Engineer: The target is a PDZ domain-containing protein from Sphingomonas.

Target sequence: MTHAICLAVRRLALPLAVIAPAAQAQPQTTQTSELHEALRTADMRVAATGFRLSTAAAGLCDRQEPGTGIQLHTLAQYAPGSRAQVRAHFGMAGTAAVEGVVPGSPADRAGIRADDTIVKIGTIAPPDTLPAEASVATLEALYRQIAELPPGEPIEIAVLRNGKTLHFTVRPQPACRTRYELRIADRFDARANGELVQITSRYIEDVDPELFPAVVAHELAHNILRHRDRLIAADASFGLASGFGRNVGLFRQTEIQADILSVHLLARAGYAPSLAARFLREVGPRLLEGQIRNRSHPPFKDRAATVEAEAARLAADGKLPAFYATRNAPLTGEWQSLLVRGGD

Starting binder: DDWISIFSSGDDDDEDDEAGRNRSNKLVQMVKIAVEEKIEKNLKKLAKKMKKKGQEDDDPEQEAEVEAIVAQHQADLANHAQFAAELLAP

Here is the predicted structure of the unmutated complex.
Amino acid sequence: MTHAICLAVRRLALPLAVIAPAAQAQPQTTQTSELHEALRTADMRVAATGFRLSTAAAGLCDRQEPGTGIQLHTLAQYAPGSRAQVRAHFGMAGTAAVEGVVPGSPADRAGIRADDTIVKIGTIAPPDTLPAEASVATLEALYRQIAELPPGEPIEIAVLRNGKTLHFTVRPQPACRTRYELRIADRFDARANGELVQITSRYIEDVDPELFPAVVAHELAHNILRHRDRLIAADASFGLASGFGRNVGLFRQTEIQADILSVHLLARAGYAPSLAARFLREVGPRLLEGQIRNRSHPPFKDRAATVEAEAARLAADGKLPAFYATRNAPLTGEWQSLLVRGGD
Amino acid sequence: DDWISIFSSGDDDDEDDEAGRNRSNKLVQMVKIAVEEKIEKNLKKLAKKMKKKGQEDDDPEQEAEVEAIVAQHQADLANHAQFAAELLAP
Repeated sequence: MTHAICLAVRRLALPLAVIAPAAQAQPQTTQTSELHEALRTADMRVAATGFRLSTAAAGLCDRQEPGTGIQLHTLAQYAPGSRAQVRAHFGMAGTAAVEGVVPGSPADRAGIRADDTIVKIGTIAPPDTLPAEASVATLEALYRQIAELPPGEPIEIAVLRNGKTLHFTVRPQPACRTRYELRIADRFDARANGELVQITSRYIEDVDPELFPAVVAHELAHNILRHRDRLIAADASFGLASGFGRNVGLFRQTEIQADILSVHLLARAGYAPSLAARFLREVGPRLLEGQIRNRSHPPFKDRAATVEAEAARLAADGKLPAFYATRNAPLTGEWQSLLVRGGD
Repeated sequence: DDWISIFSSGDDDDEDDEAGRNRSNKLVQMVKIAVEEKIEKNLKKLAKKMKKKGQEDDDPEQEAEVEAIVAQHQADLANHAQFAAELLAP
């Protein structure tokens, strides 16, 4: 078999130029459809993890939204010339549709399905118009309006499916007011801004799926603890200046606090609390690939020891860390008392 | 030791961050990453074949294999350009 396949490939290499016209027409359409499905799959990994964490942590968040389990996409997000192919691929009969539904979510249980065209969510209707250029503005506006709905009250949703208007009552689970978004990039990056968590596709491709909840929980912890707003209020300098003066202590404090709280977020969502330490030990060193060789920050072994100690504390008494209760107070930049050294 | 920075300033005024959030640009990035992986694989194969070729006299079968790798590399680059143009069509 192996020899026959190699010989066939070498002898077939010449025909590629002969059949180029047919190959151009066929593979491009099929490959575009495969890209859409790959993007859906990766988006739904992020959405499902985020939904599980956000609903389990809802009582810890100052701001809540209705957790439905619906992942949306809009035609506005696509280049104008590709929108006809997008409509055909997803069966979109409007400007917004269900990209996917988190399994077991309120929307799933109500009977909403992937590729349903959105007619209405409560009183919210997608616009009929499309922008001249690709934009996320329609999606952001839809999510913002949905987030303002009462987090625990039923939502009436109308969709188009196979040419029929269907009506569903979705009974949401209250969730942290945080959106989760995949970024396509061949680097490890994860970030939070108080309202949004972004995770790069490198985490999907190159991290053991069992460990993926740990990075999502860490980013959600930043939003729960209001770290962006508190860093801005402390007049912290982001970017290059973050490595000087008291900025170093402020950023270290936020990272260690997020590590510690993430143990509790994982546990509340039914993940093993030990995932935080496993992520830091197994993935942590890889986050530095292609980065500056400066090593001014605490070792991942110390961060792992810190979250191991917190997992033990959680098992013993179940209490949240004291800094959770002070999430509305200014940051102090004091990080040393939070950290457990890896050597104990 | 270093957790990746999560407070990049790209949230509010970074046009490149906003452009990368639309789905057409995400699809282009997916193709780009896949092609870059193929390019790296092709270059590693080529480097290994060129090292072996330098240690041996002329071998028509080995030269044909090198030419096939180069041809596949050129096809991968052309495919990326064509997909990007279609995905971003005005």

Analyst: All structures and outcomes here are computed predictions, untested by experiment.

Engineer: The first round pairs binder swaps D11E and R23W. Asp11 has no stable contact, while Arg23 forms salt bridges with target Asp43 and Glu99 and lies against Leu39, His73, Gln77 and Tyr78. Does the variant lose or gain affinity?

Analyst: It loses a great deal of predicted affinity, and no reliable pose emerges. Tryptophan's inability to replace those salt bridges is the likely cause, though the swaps aren't separated. The start remains the incumbent, our best so far.

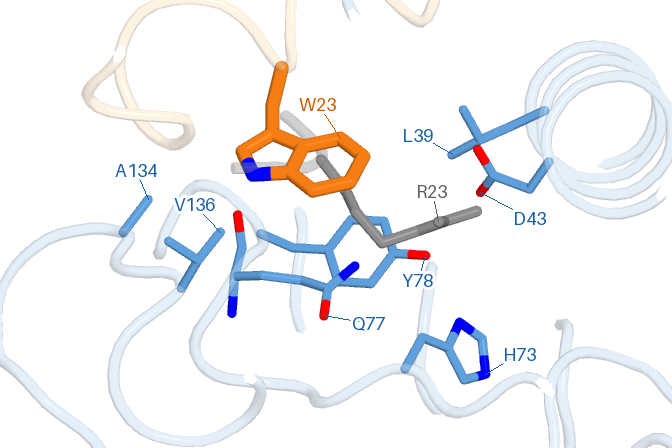
R23W near target Asp43, His73 and Tyr78, with the old side chain gray, the new one orange and target residues blue. Dashes in these pictures mark polar contacts in a single prediction; the text follows the consensus of the predictions, so the two can differ.

Engineer: Binder Ile6, on the strand, only grazes target Ala190, Glu219 and Glu255. Does binding survive I6L intact?

Analyst: Yes, predicted binding is about level, so the incumbent stays. Leucine makes a backbone hydrogen bond with target Ala190 and rests against Val215, His218 and Phe279. These similar hydrophobic side chains may be interchangeable here.

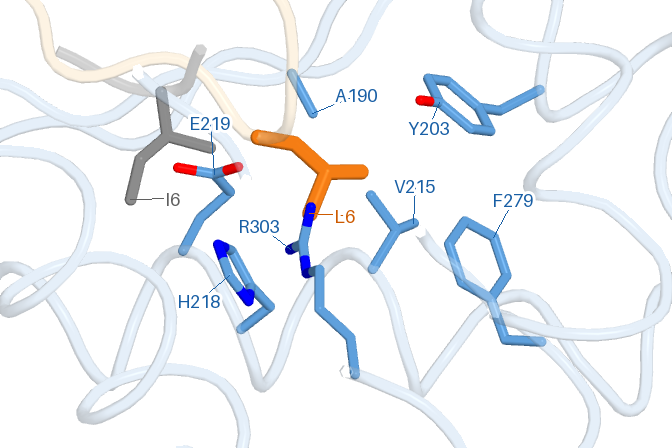
I6L, with the old binder overlaid on the new pose, near target Ala190, Val215 and His218.

Engineer: Val31, in the binder's first helix, touches target Leu35. Does V31H tend to improve or spoil binding?

Analyst: It tends to improve modelled binding, and this variant becomes the incumbent. Histidine keeps the Leu35 contact and hydrogen-bonds to target Gln31. Its ring probably suits a spot with both greasy and polar neighbours.

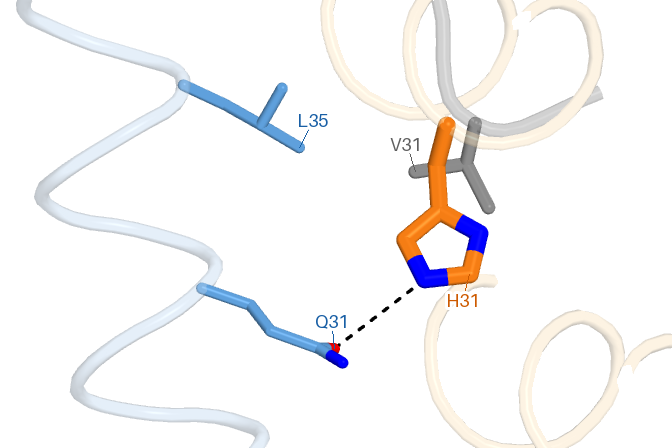
V31H beside target Gln31 and Leu35.

Engineer: Binder Lys26 touches target Leu39 and Ile184 and hydrogen-bonds to Leu182's backbone. Gln74, in the binder's second helix, touches target Leu16. Is binding diminished with K26H and Q74S?

Analyst: Yes, predicted binding is diminished, and both are dropped. His26 retains only Ile184, and Ser74 has no lasting partner. Both may lack the necessary reach, so either could be responsible.

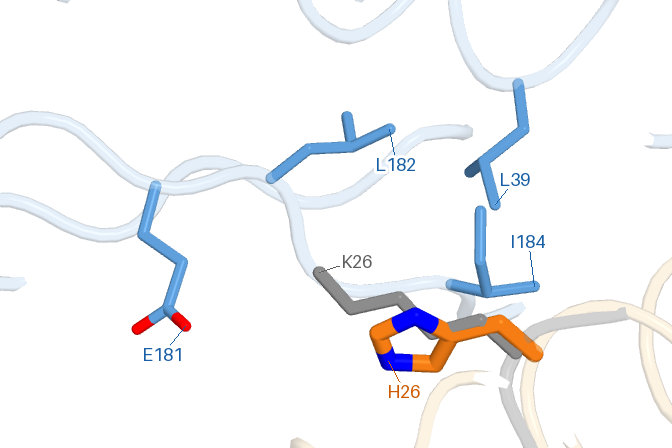
K26H near target Leu39, Leu182 and Ile184.

Engineer: In this incumbent, binder Ile6 nestles against target Ala190, Val215, His218 and Phe279. What happens to binding with I6T?

Analyst: Computed binding stays put, as does the incumbent. Threonine hydrogen-bonds to target His218, His222 and Glu255, while binder Phe7 takes up contact with target Val215. Polar contacts may offset lost hydrophobic packing.

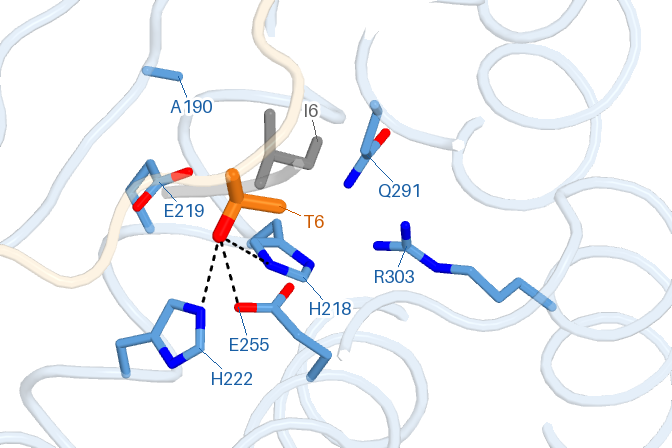
I6T among target His218, His222 and Glu255.

Engineer: In a binder loop, Asp17 pairs with target Arg191, and Asn22 touches target Gln77 and Ala134. Do D17E and N22T together lose or gain affinity?

Analyst: The prediction shows neither gain nor loss, so they aren't kept. Glu17 adds a salt bridge to target Arg183, and Thr22 exchanges Gln77 for target Ser135. Both preserve their chemical character, which may explain the tie.

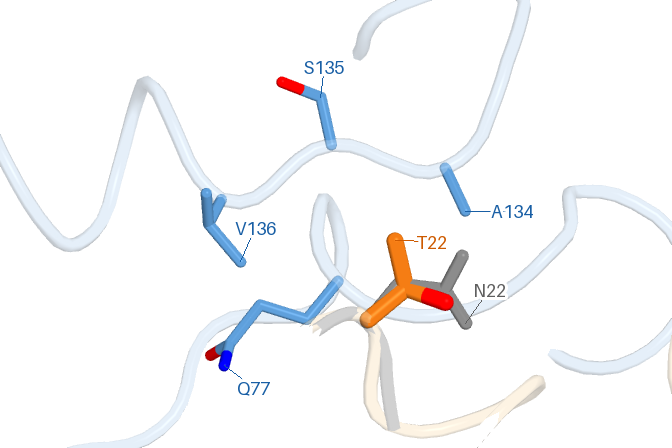
N22T near target Gln77, Ala134 and Ser135.

Engineer: Binder Arg21 forms salt bridges with target Glu140 and Glu181, and binder Phe83 leans on target Gln28 and Leu35. Does binding survive R21K with F83Y intact?

Analyst: Yes, it is predicted intact but no better, and the incumbent stands. Lys21 preserves the bridges, suggesting that either positive residue serves. Tyr83 adds hydrogen bonding to target Thr32, without a net benefit for the pair.

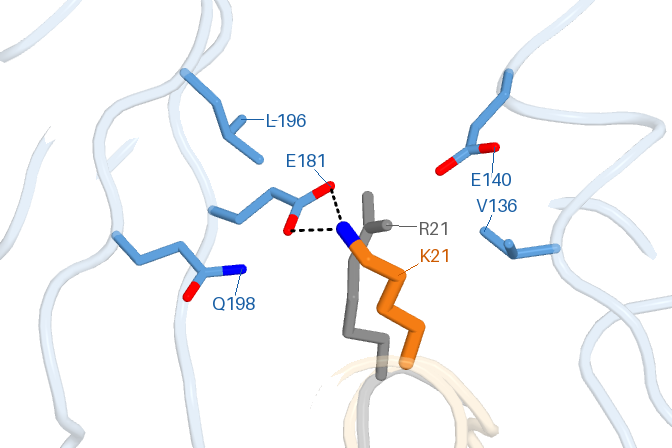
R21K near target Val136, Glu140 and Glu181.

Engineer: Binder Phe7 touches target Leu287, and binder Leu27 sits against target Leu35, His36 and Leu39. Do F7Y and L27K tend to improve or spoil binding?

Analyst: They spoil predicted binding severely, leaving no dependable pose, and are discarded. Burying lysine's charge among leucines is a plausible cause, but tyrosine's hydroxyl could contribute.

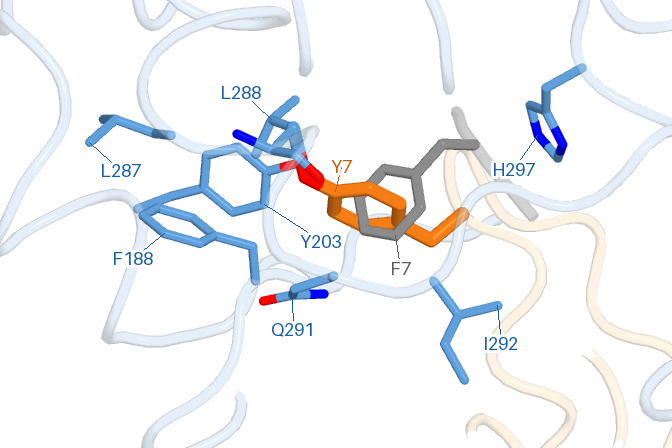
F7Y near target Phe188, Tyr203 and Leu287.

Engineer: Ala78, in the binder's second helix, just brushes target Ile19. Is binding diminished with A78Y?

Analyst: No, modelled binding is about the same, and the swap isn't kept. Tyrosine finds no consistent partner, so its bulk probably goes unused.

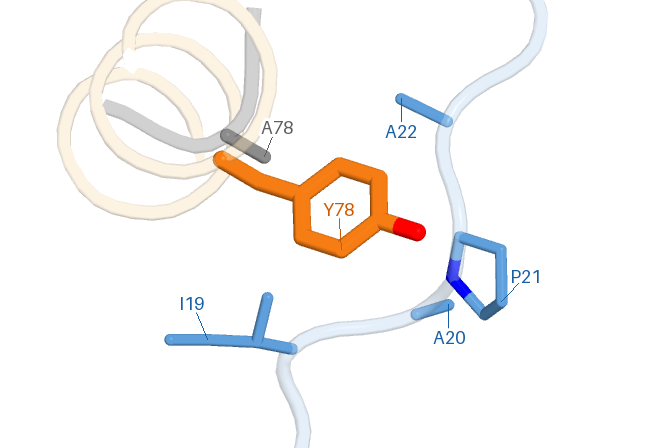
A78Y near target Ile19 and Ala22.

Engineer: Returning to binder Phe7 and its contact with target Leu287, what happens with F7I?

Analyst: Expected binding stays put, and Phe7 remains. Isoleucine has no stable contact, which suggests that this incumbent depends little on the ring touching Leu287.

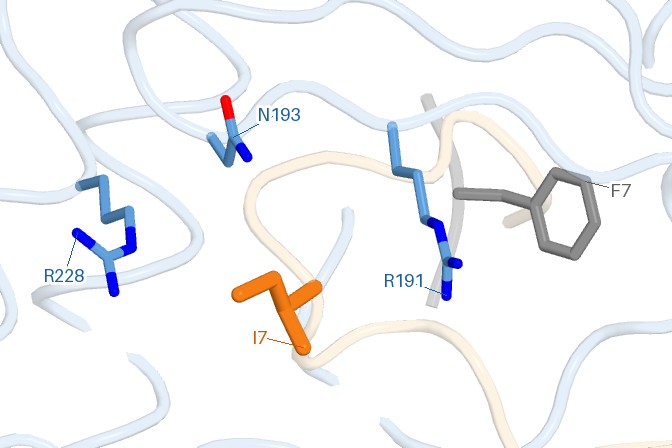
F7I, with the old binder overlaid on the new pose, alongside target Arg191, Asn193 and Arg228.

Engineer: Binder Ile6 still lies against target Val215, His218 and Phe279, and binder Phe83 against target Gln28 and Leu35. Does combining I6S and F83I lose or gain affinity?

Analyst: It gains predicted affinity, and both swaps join the incumbent. Ser6 hydrogen-bonds to target His218, Glu219, His222 and Glu255, while binder Phe7 settles against target Val215 and His218. Ile83 meets target Gln28, Gln31 and Thr32. A small hydroxyl side chain may suit that histidine and glutamate cluster, but threonine made similar bonds without a gain, and neither swap can be credited alone.

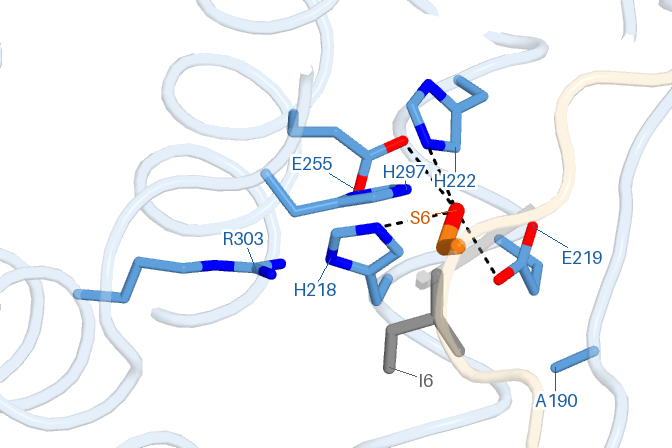
I6S among target His218, Glu219, His222 and Glu255.

Engineer: Glu37, in the binder's first helix, sits near target Asp186, also negative. Does binding survive E37R intact?

Analyst: Yes, computed binding is essentially unchanged, so the incumbent holds. Arginine forms salt bridges with target Asp186, Glu205 and Asp206 but approaches Arg202. That repulsion, or contacts lost elsewhere, may cancel the benefit.

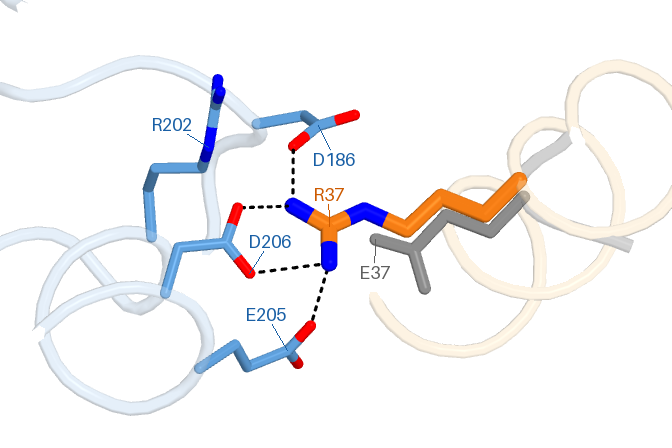
E37R near target Asp186, Arg202, Glu205 and Asp206.

Engineer: Ala89, in the binder's tail, touches target Gly81 and shares a backbone hydrogen bond with it. Does A89K tend to improve or spoil binding?

Analyst: It seems to do neither in the prediction, and isn't retained. Lysine keeps the same contacts, probably because they rely mainly on the backbone.

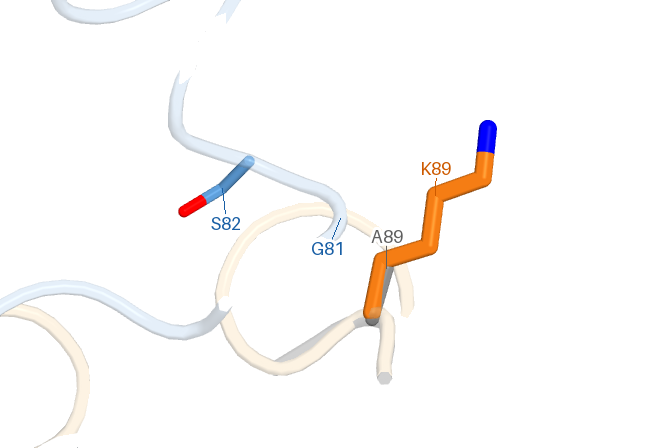
A89K beside target Gly81 and Ser82.

Engineer: Ser24, early in the binder's first helix, hydrogen-bonds to the backbone of target Ala79, which binder Leu88 scarcely reaches. Is binding diminished with S24W and L88F?

Analyst: Yes, predicted binding is greatly diminished, and both are dropped. Trp24 presses against target Thr32, Leu35, His36 and Tyr78, while Phe88 has no regular partner. The binder shifts, and its Leu27 loses target Leu39. Tryptophan's bulk may displace the helix, though its effect isn't isolated.

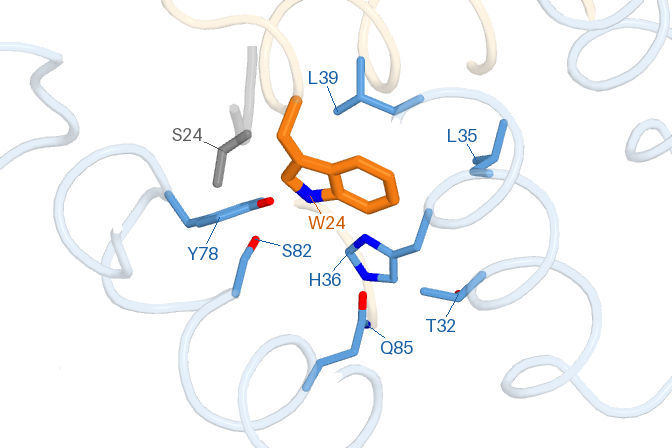
S24W near target Thr32, Leu35, His36 and Tyr78.

Engineer: Ala47, further along that binder helix, hardly contacts target Ile5. What happens with A47G?

Analyst: Modelled binding stays put, and alanine remains. Glycine makes no persistent contact, so the missing methyl group probably contributes little.

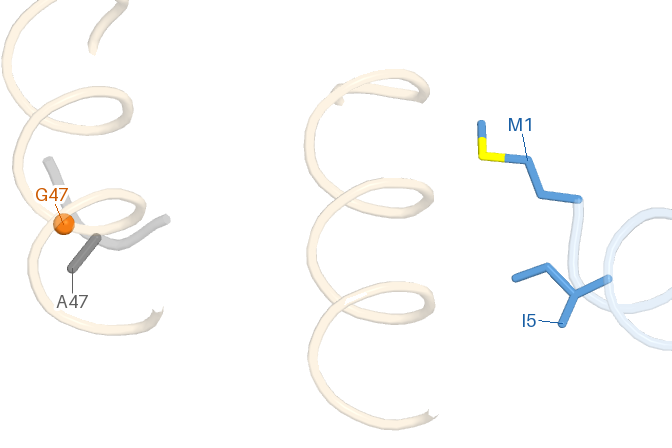
A47G near target Met1 and Ile5.

Engineer: Gln82, in the binder's second helix, skims target Ala22 and Gln28. Does Q82L lose or gain affinity?

Analyst: Neither, by prediction, so the incumbent stands. Leu82 hydrogen-bonds to target Gln28 through its own backbone, suggesting little role for the side chain.

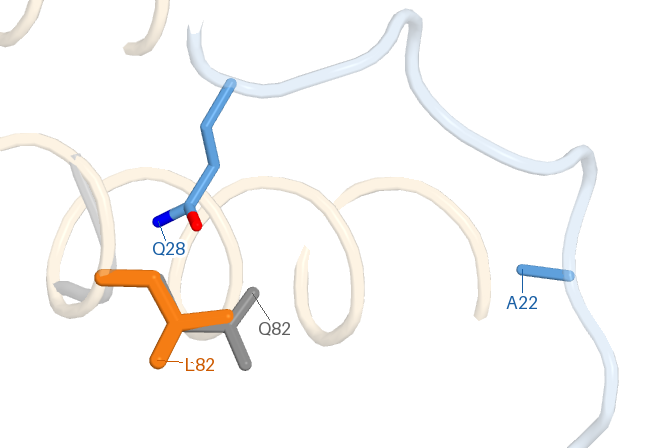
Q82L near target Ala22 and Gln28.

Engineer: Which design ranks best overall?

Analyst: The one carrying I6S, V31H and F83I. Its predicted binding is far better than the start's, and its interface is modelled with confidence.

Its sequence: DDWISSFSSGDDDDEDDEAGRNRSNKLVQMHKIAVEEKIEKNLKKLAKKMKKKGQEDDDPEQEAEVEAIVAQHQADLANHAQIAAELLAP

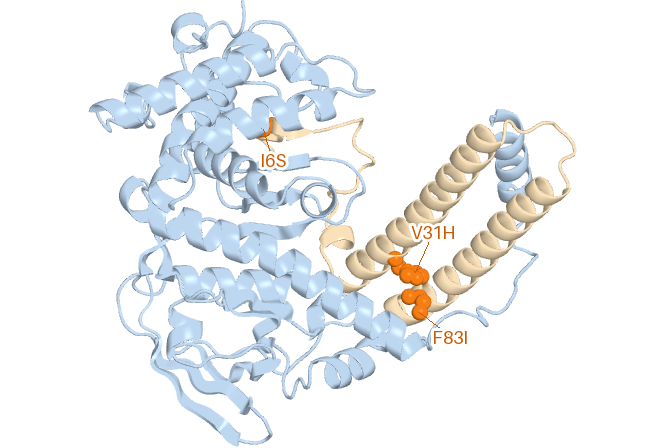
The whole final complex, with the target pale blue, the binder pale orange and the I6S, V31H and F83I side chains as orange spheres.

Engineer: What does this target want from a binder?

Analyst: The predictions favor a binder helix with Arg23 facing target Asp43 and Glu99, a long Lys26 reaching target Leu182's backbone, and hydrophobic Leu27 and Met30 against target Leu39. Support for these comes from contacts or paired swaps, whereas histidine at binder position 31, beside target Leu35, helps on its own.

They also favor a strand paired with the backbone of target Ala190 and Ala192. In the best design, the binder's small, polar Ser6 faces the target's histidines and glutamates, and its Phe7 covers the neighbouring hydrophobic patch. Ser6 is favored in combination with Ile83, which lies against target Gln28, Gln31 and Thr32.

The paired losses argue against tryptophan at binder positions 23 and 24, lysine at 27, and shorter side chains at 26 and 74. Extra salt bridges, or swaps at positions that scarcely meet the target, bring no clear predicted gain.